Side-chain swaps in a nanobody designed against a Hymenobacter carrier domain-containing protein

The target was a carrier domain-containing protein from Hymenobacter.

Target sequence: MLPIQQQVYSYLPIRSTFTTKLASSSRFSEDLGMDQTDFFELVIRLENLYHVRIPDIELEQVRTADQLISCLNDQVVGQRWGCSLLMA

Starting nanobody sequence, numbered sequentially along the chain: QVQLVESGGGLVQAGGSLRLSCAASGLTGFTLYMGWFRQAPGKEREFVAAIGYGGNTDYADSVKGRFTISRDNSKNTQYLQMNSLKPEDTAVYYCAAIELLEGPGLVTYLYWGQGTQVTVSS

The two are predicted to dock like this:
């Protein structure tokens, strides 16, 4: 399994990556041209791969690759350690 | 120093096949995507095909079903199998690669090969 940052980048729209220099601060909508359906599909693919669910309220704040990577790391780490944050 | 070296171009009759190869060297980060673009005389460079590290692919509509892209991650090499070639496929084919540089910012960088001529005669 790839590191989370590599995995998130690997699911980005392929053609956009050849026309736009990307960074973790790149915005899914403005810089990659992803609409809400594209974003939703990206998130679901990642949630299914890692067997996690990112709360909708957190997803509403996500606009960039680094924000999504951070959310995924938090959910994956919480799940591995028995989701202590969710039980508190 | 990063180099992308194409091979396999040439002259072929319509209906024939060619297999292009592109070997990448000097990449120190994660090779996120590899792909092919082409440019015919008097036209803009256009996307042909690309493949991700995990094997996910994308193709231009004009080549879908006829071209197949693959990659060998251990050799940092990609291949474009071109079947059922048409005169319209005549172009210079450029290898491309996207490197993801690990570290703060997670920046991608795009590299191009020198191009290889594909000529399809009728």
């Amino acid at each position: 399994m790839l590191p989370i940052q590599q995995q998130v980048y690997s699911y980005l729209p392929i053609r956009s990556t050849f026309t736009t220099k990307l960074a973790s601060s790149s915005r899914f909508s403005e810089d990659l041209g992803m609409d809400q359906t594209d974003f939703f599909e990206l998130v679901i693919r990642l949630e299914n791969l890692y067997h996690v669910r990112i709360p909708d309220i957190e997803l509403e704040q996500v606009r960039t690759a680094d924000q999504l990577i951070s959310c995924l790391n938090d959910q994956v780490v919480g799940q591995r350690w028995g989701c202590s944050l969710l039980m508190a | 120093q990063v180099q992308l070296v194409e091979s396999g171009g040439g002259l072929v009759q319509a209906g024939g096949s060619l297999r292009l190869s592109c070997a990448a060297s000097g990449l120190t980060g994660f090779t996120l995507y590899m792909g092919w673009f082409r440019q015919a005389p008097g036209k803009e460079r256009e996307f042909v095909a690309a493949i991700g590290y995990g094997g996910n692919t994308d193709y231009a509509d004009s080549v879908k079903g006829r071209f197949t892209i693959s990659r060998d991650n251990s050799k940092n090499t990609q291949y474009l199998q071109m079947n059922s070639l048409k005169p319209e496929d005549t172009a210079v084919y450029y290898c491309a690669a996207i490197e993801l540089l690990e570290g703060p910012g997670l920046v991608t960088y795009l590299y191009w090969g020198q191009g290889t001529q594909v000529t399809v005669s009728s």

All structures and changes in binding described here were predicted by computation, and none was measured.

Step 1 made two swaps in the starting nanobody, which served as the initial reference: F to D at position 30 in CDR1 and L to Y at position 106 in CDR3. The variant ranked far worse. In the reference, F30 lay against target L2 and Q6, while L106 touched target Q5, Y9 and S24 and hydrogen-bonded to Y9 through its backbone. A carboxylate would be a poor partner for leucine, but the variant could not be placed reliably on the target, and neither swap could be blamed alone.

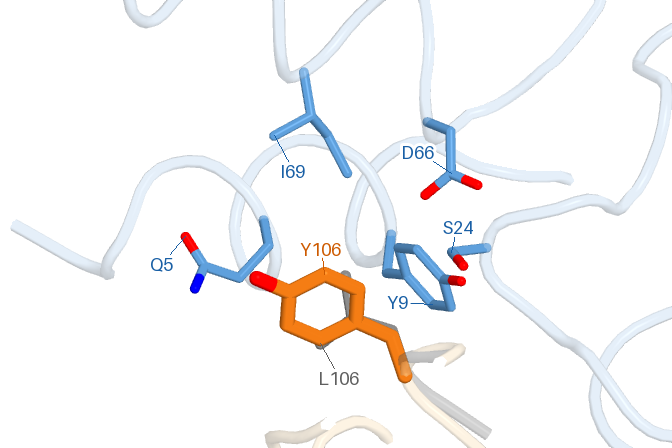
L to Y at position 106, with the old side chain in gray, the new one in orange and target Q5, Y9, S24, D66 and I69 in blue. Dashes in these pictures mark polar contacts in a single prediction; the description keeps to bonds found in a majority of the models.

Step 2 combined I to V at position 98 with L to F at position 106, both in CDR3, and was predicted to impair binding. V98 still met target F18, as the isoleucine had. F106 stayed against target Q5 and formed a backbone hydrogen bond with S24, but no longer engaged Y9. This suggested that the rigid ring fitted less well than leucine, although its effect was not isolated.

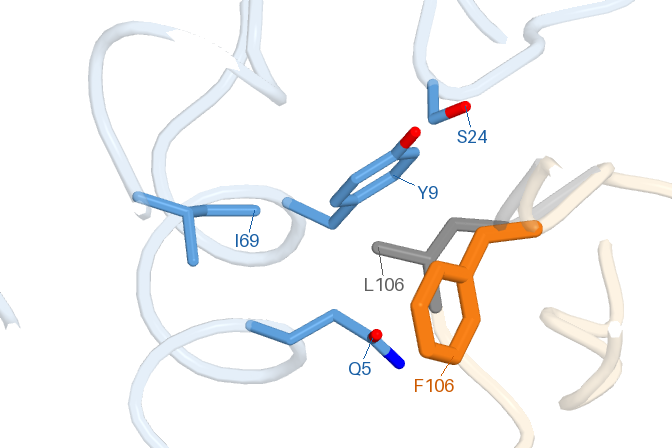
L to F at position 106, beside target Q5, Y9, S24 and I69.

Step 3 introduced A to Q at position 96 and V to W at position 107 in CDR3. Predicted affinity decreased sharply. A96 had rested against target F18, and V107 against target K21. Both replacements were much larger, so crowding was plausible, but there was no dependable model of the complex to confirm it.

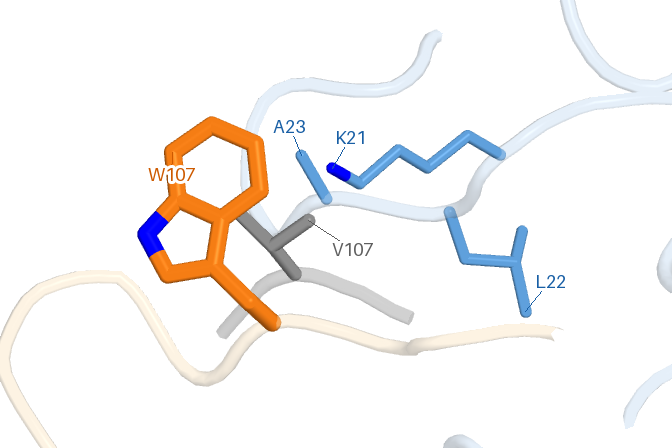
V to W at position 107, with target K21, L22 and A23.

In step 4, F to M at position 30 was paired with N to S at position 56 in CDR2, and the design ranked far worse. The swaps removed the ring that covered target L2 and Q6 and shortened a residue that had only grazed target S10 and I14. The ring seemed the greater loss, though the variant's binding mode remained unresolved.

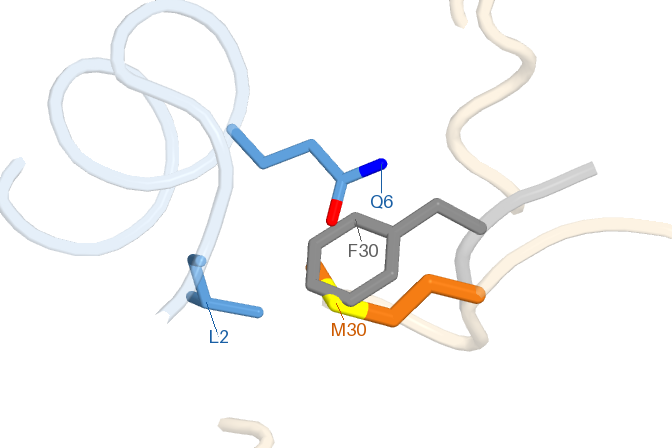
F to M at position 30, near target L2 and Q6.

Step 5, F to P at position 30 with Y to K at position 59 in CDR2, was predicted to impair binding severely. Y59 had hydrogen-bonded to target R15 through its backbone, which lysine could in principle also do. Proline removed the ring beside target L2 and Q6 and may have distorted CDR1, but the modelled complex was too uncertain to tell.

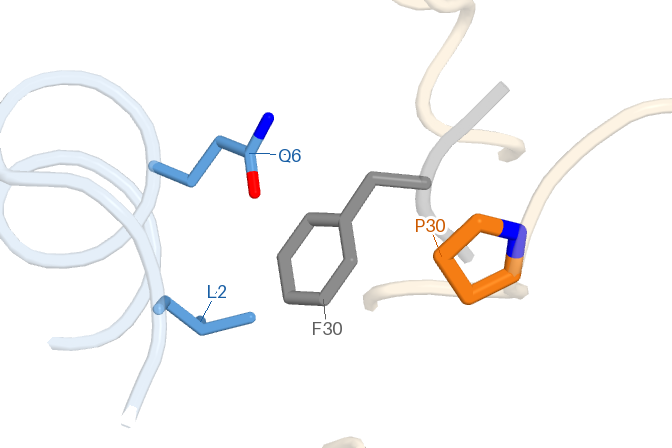
F to P at position 30, near target L2 and Q6.

Step 6 tested F to N at position 30 together with L to Y at position 106. It ranked far worse and gave no trustworthy arrangement of the two chains. A neutral amide near target L2 thus did not rescue the combination in step 1, so the negative charge was unlikely to have been its only problem. Both variants had lost F30 and put a bulkier residue at the position facing target Y9.

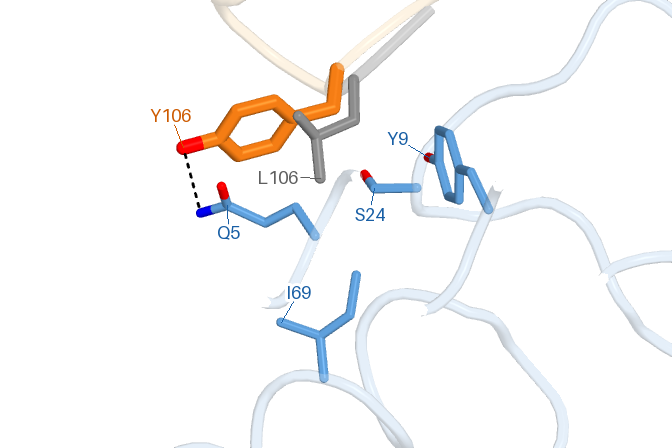
L to Y at position 106, with target Q5, Y9, S24 and I69.

Step 7 brought L to F at position 32 in CDR1 and Y to E at position 109 in CDR3. Predicted affinity increased, and this design became the reference. F32 kept the leucine's contacts with target Y9 and S10 and also reached T17. Whereas Y109 had made no lasting contact, E109 formed a salt bridge with target K21. Elsewhere, binder Y33, I98 and L100 gained packing against target L12, T17 and Q5, respectively. The broader ring, the charge pair or both could have contributed.

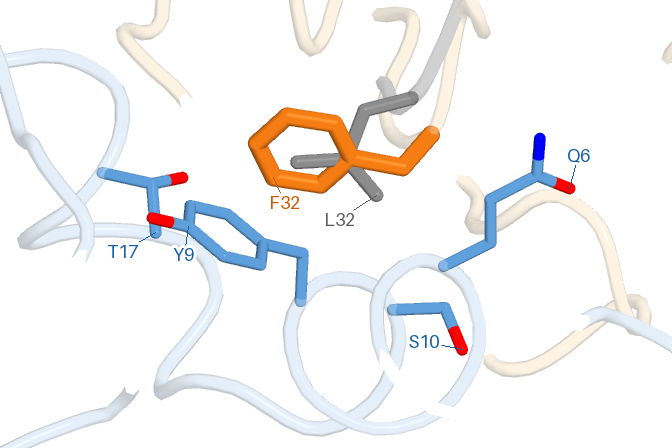
L to F at position 32, among target Q6, Y9, S10 and T17.

In step 8, the CDR3 swaps E to L at position 102 and V to I at position 107 greatly decreased predicted affinity. In the reference, E102 hydrogen-bonded to target Q5 and Q6, which a leucine side chain could not do, and V107 touched target K21. With no reliable structure for the variant, the cause stayed unclear.

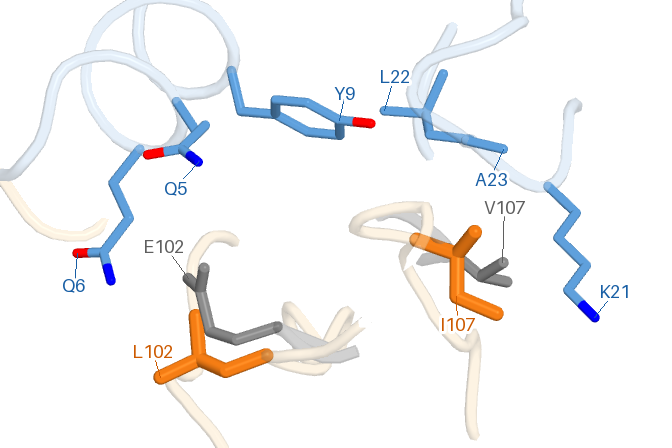
E to L at position 102 and V to I at position 107, with target Q5, Q6, Y9, K21, L22 and A23.

Step 9 joined N to R at position 56 with I to V at position 98. The design ranked better, and both swaps were carried forward. Where the asparagine had only brushed the surface, R56 lay along target Y11 and I14 and hydrogen-bonded to the backbone of S10 and L12. V98 preserved the contacts with target T17 and F18, which pointed to arginine's reach as the likelier benefit without proving it. The gain came although R56 approached the like-charged target R45 and binder V107 lost contact with target K21.

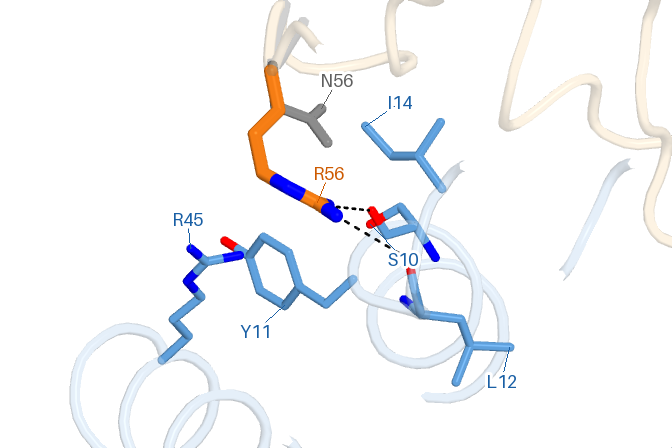
N to R at position 56, with target S10, Y11, L12, I14 and R45.

Step 10 was a single swap in CDR3, T to I at position 108, and it ranked far worse. T108 had contacted target Y9 and L22, bonding to the L22 backbone through both its own backbone and its hydroxyl. Isoleucine kept the branched shape but added bulk and lacked the hydroxyl. Losing that bond was a likely cause, although the new complex could not be modelled with confidence.

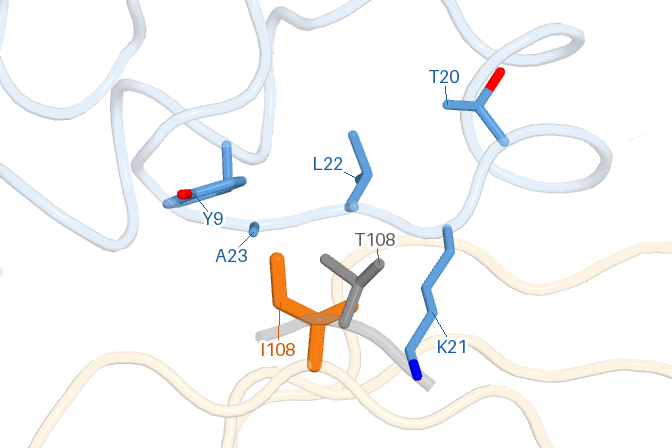
T to I at position 108, beside target Y9, T20, K21, L22 and A23.

Step 11, G to N at position 54 in CDR2, was predicted to improve binding and supplied the new reference. The glycine had made no persistent contact, whereas N54 hydrogen-bonded to the backbone of target S10. As the only swap, it accounted for the gain, probably by placing an amide donor within reach of the target's main chain.

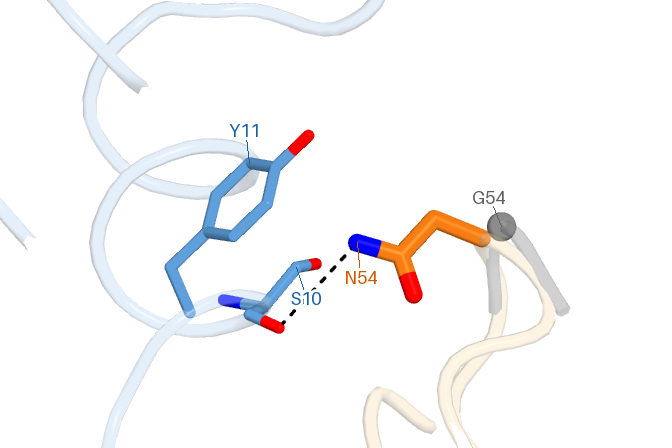
G to N at position 54, next to target S10 and Y11.

Step 12 altered neighbouring CDR1 residues, with F to S at position 32 and Y to F at position 33. Predicted affinity decreased steeply. S32 touched target Y9 but no longer reached T17. F33 retained much of the tyrosine's packing, including that on target I14, T17 and F18, yet lost the hydrogen bonds to the backbone of S10 and L12. Both the missing ring and the missing hydroxyl may have mattered.

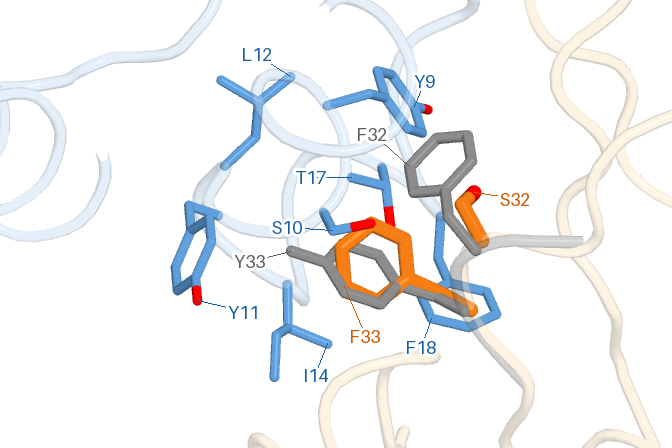
Y to F at position 33 and F to S at position 32, with target residues including Y9, S10, L12, T17 and F18.

With F to L at position 30 and R to E at position 56, step 13 ranked far worse and yielded no credible complex. Leucine offered less surface than phenylalanine for target L2 and Q6. Glutamate might have complemented target R45, but it could not donate arginine's hydrogen bonds to the S10 and L12 backbone. Any benefit from reversing the charge was apparently outweighed.

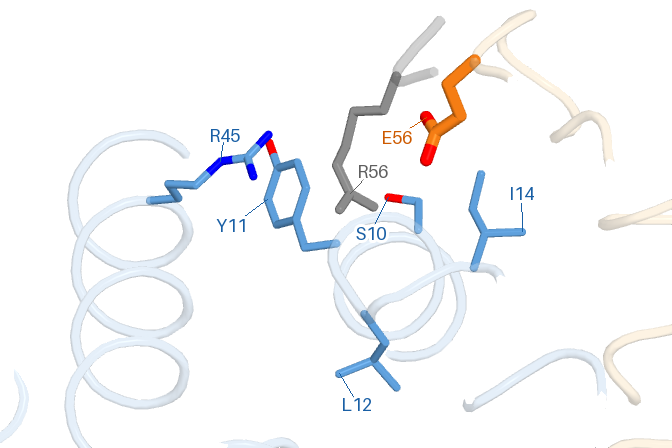
R to E at position 56, with target S10, Y11, L12, I14 and R45.

Step 14 coupled F to W at position 30 with E to R at position 109, and was predicted to impair binding greatly. W30 maintained the packing on target L2 and Q6 and added a hydrogen bond to Q6. R109, however, lost the salt bridge to target K21 and found no stable partner. Binder Y33, V98 and L100 also lost their contacts with target L12, T17 and Q5. Charge reversal was a natural explanation, but the larger ring could also have shifted the interface.

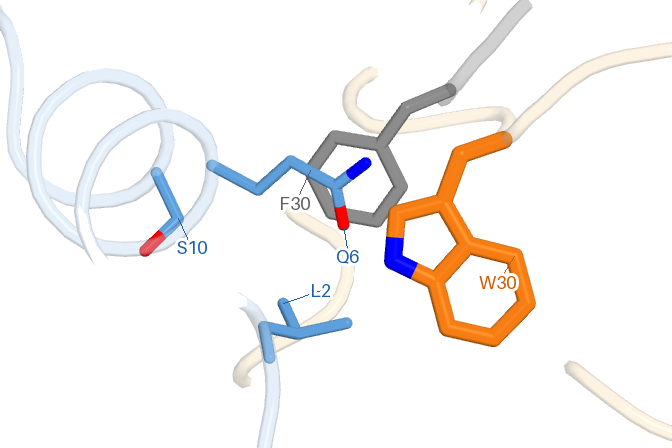
F to W at position 30, near target L2, Q6 and S10.

In step 15, E to P at position 102 left predicted affinity essentially unchanged, and the reference was retained. Proline gave up the hydrogen bonds to target Q5 and Q6, and binder G105 lost a bond to target S24. Meanwhile, binder L106 gained contact with target D66 and I69, and V107 with target A23. The new packing may have compensated, and the loss of the glutamate's bonds alone now seemed an insufficient explanation for step 8.

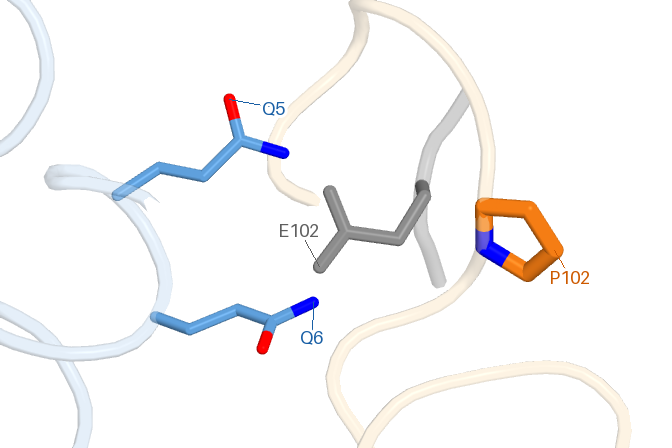
E to P at position 102, beside target Q5 and Q6.

Step 16, F to L at position 32, restored the starting residue and ranked worse. Leucine contacted target Y9 and S10 instead of Y9 and T17. Binder Y33 regained a hydrogen bond to the target Y9 backbone but lost its packing on L12, and binder L100 parted from target Q5. This isolated a contribution from F32, whose ring probably both filled the space toward T17 and helped seat other residues.

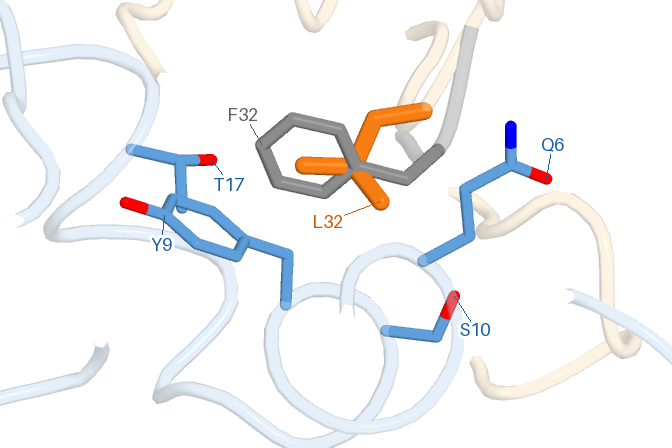
F to L at position 32, among target Q6, Y9, S10 and T17.

Step 17 comprised Y to A at position 33 and N to S at position 54, and brought a large decrease in predicted affinity. Y33 had spanned target S10, L12, I14, T17 and F18, but alanine reached only F18 and lost the bonds to the target backbone. S54 merely skimmed target S10 and Y11, without the asparagine's hydrogen bond. Binder D58 and V98 also lost packing, and new contacts from F30 and R56 evidently did not make up the difference.

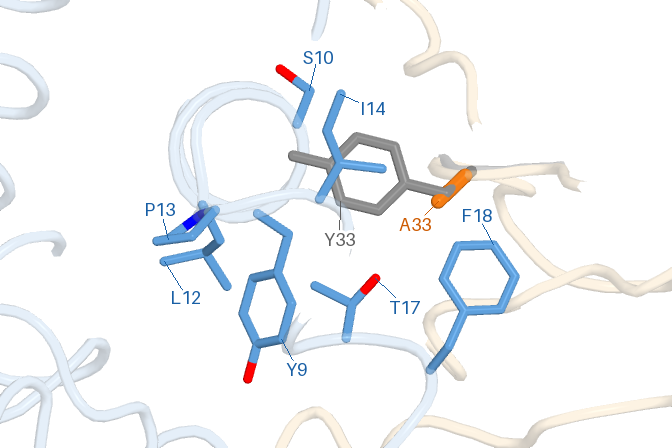
Y to A at position 33, with target residues including S10, L12, I14, T17 and F18.

Step 18 placed Y to S at position 53 and N to L at position 54 in CDR2. The variant ranked worse. S53 exchanged the tyrosine's packing on target L2 for a hydrogen bond to S10, while L54 exchanged the bond to the target S10 backbone for packing on S10 and Y11. The earlier arrangement, a ring followed by an amide, appeared to suit this surface better.

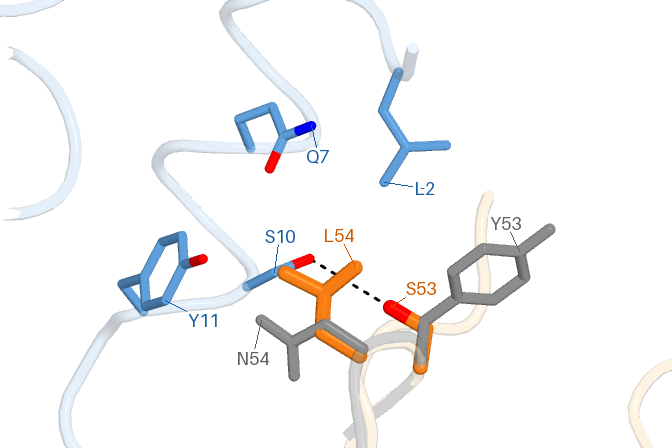
N to L at position 54 and Y to S at position 53, with target L2, Q7, S10 and Y11.

The best design overall was the reference established in step 11, which ranked far better than the start and had a confidently predicted interface. It carried L to F at position 32, G to N at position 54, N to R at position 56, I to V at position 98 and Y to E at position 109.

Final nanobody sequence: QVQLVESGGGLVQAGGSLRLSCAASGLTGFTFYMGWFRQAPGKEREFVAAIGYNGRTDYADSVKGRFTISRDNSKNTQYLQMNSLKPEDTAVYYCAAVELLEGPGLVTELYWGQGTQVTVSS

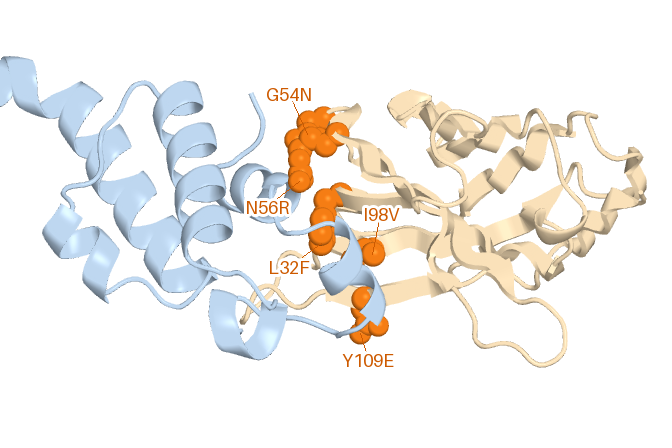
The whole final complex, with the target in pale blue, the binder in pale orange and side chains that differ from the start as orange spheres.

Overall, the predictions favored a binder that covered the target's exposed nonpolar side chains while hydrogen-bonding to the adjacent backbone. Target F18 was enclosed by binder Y33, F37, A50, A96, V98 and L110, and target Y9 by binder F32, L100, L106 and T108. The target backbone at S10 and L12 was best served by hydrogen-bond donors: tyrosine at position 33, asparagine at 54 and arginine at 56. Acidic residues at 58 and 109 paired with target R15 and K21, although position 58 was never varied.

The clearest predicted preferences, each from a single swap, were for phenylalanine over leucine at 32, asparagine over glycine at 54 and threonine over isoleucine at 108, whereas position 102 accepted proline in place of glutamate. Less directly, paired swaps favored keeping phenylalanine at 30 and tyrosine at 53 against target L2, and leucine at 106 against target Y9. With the same caution, the predictions argued against removing the donors at 33 and 56, enlarging the residues at 96 and 107, or putting a positive charge at 109.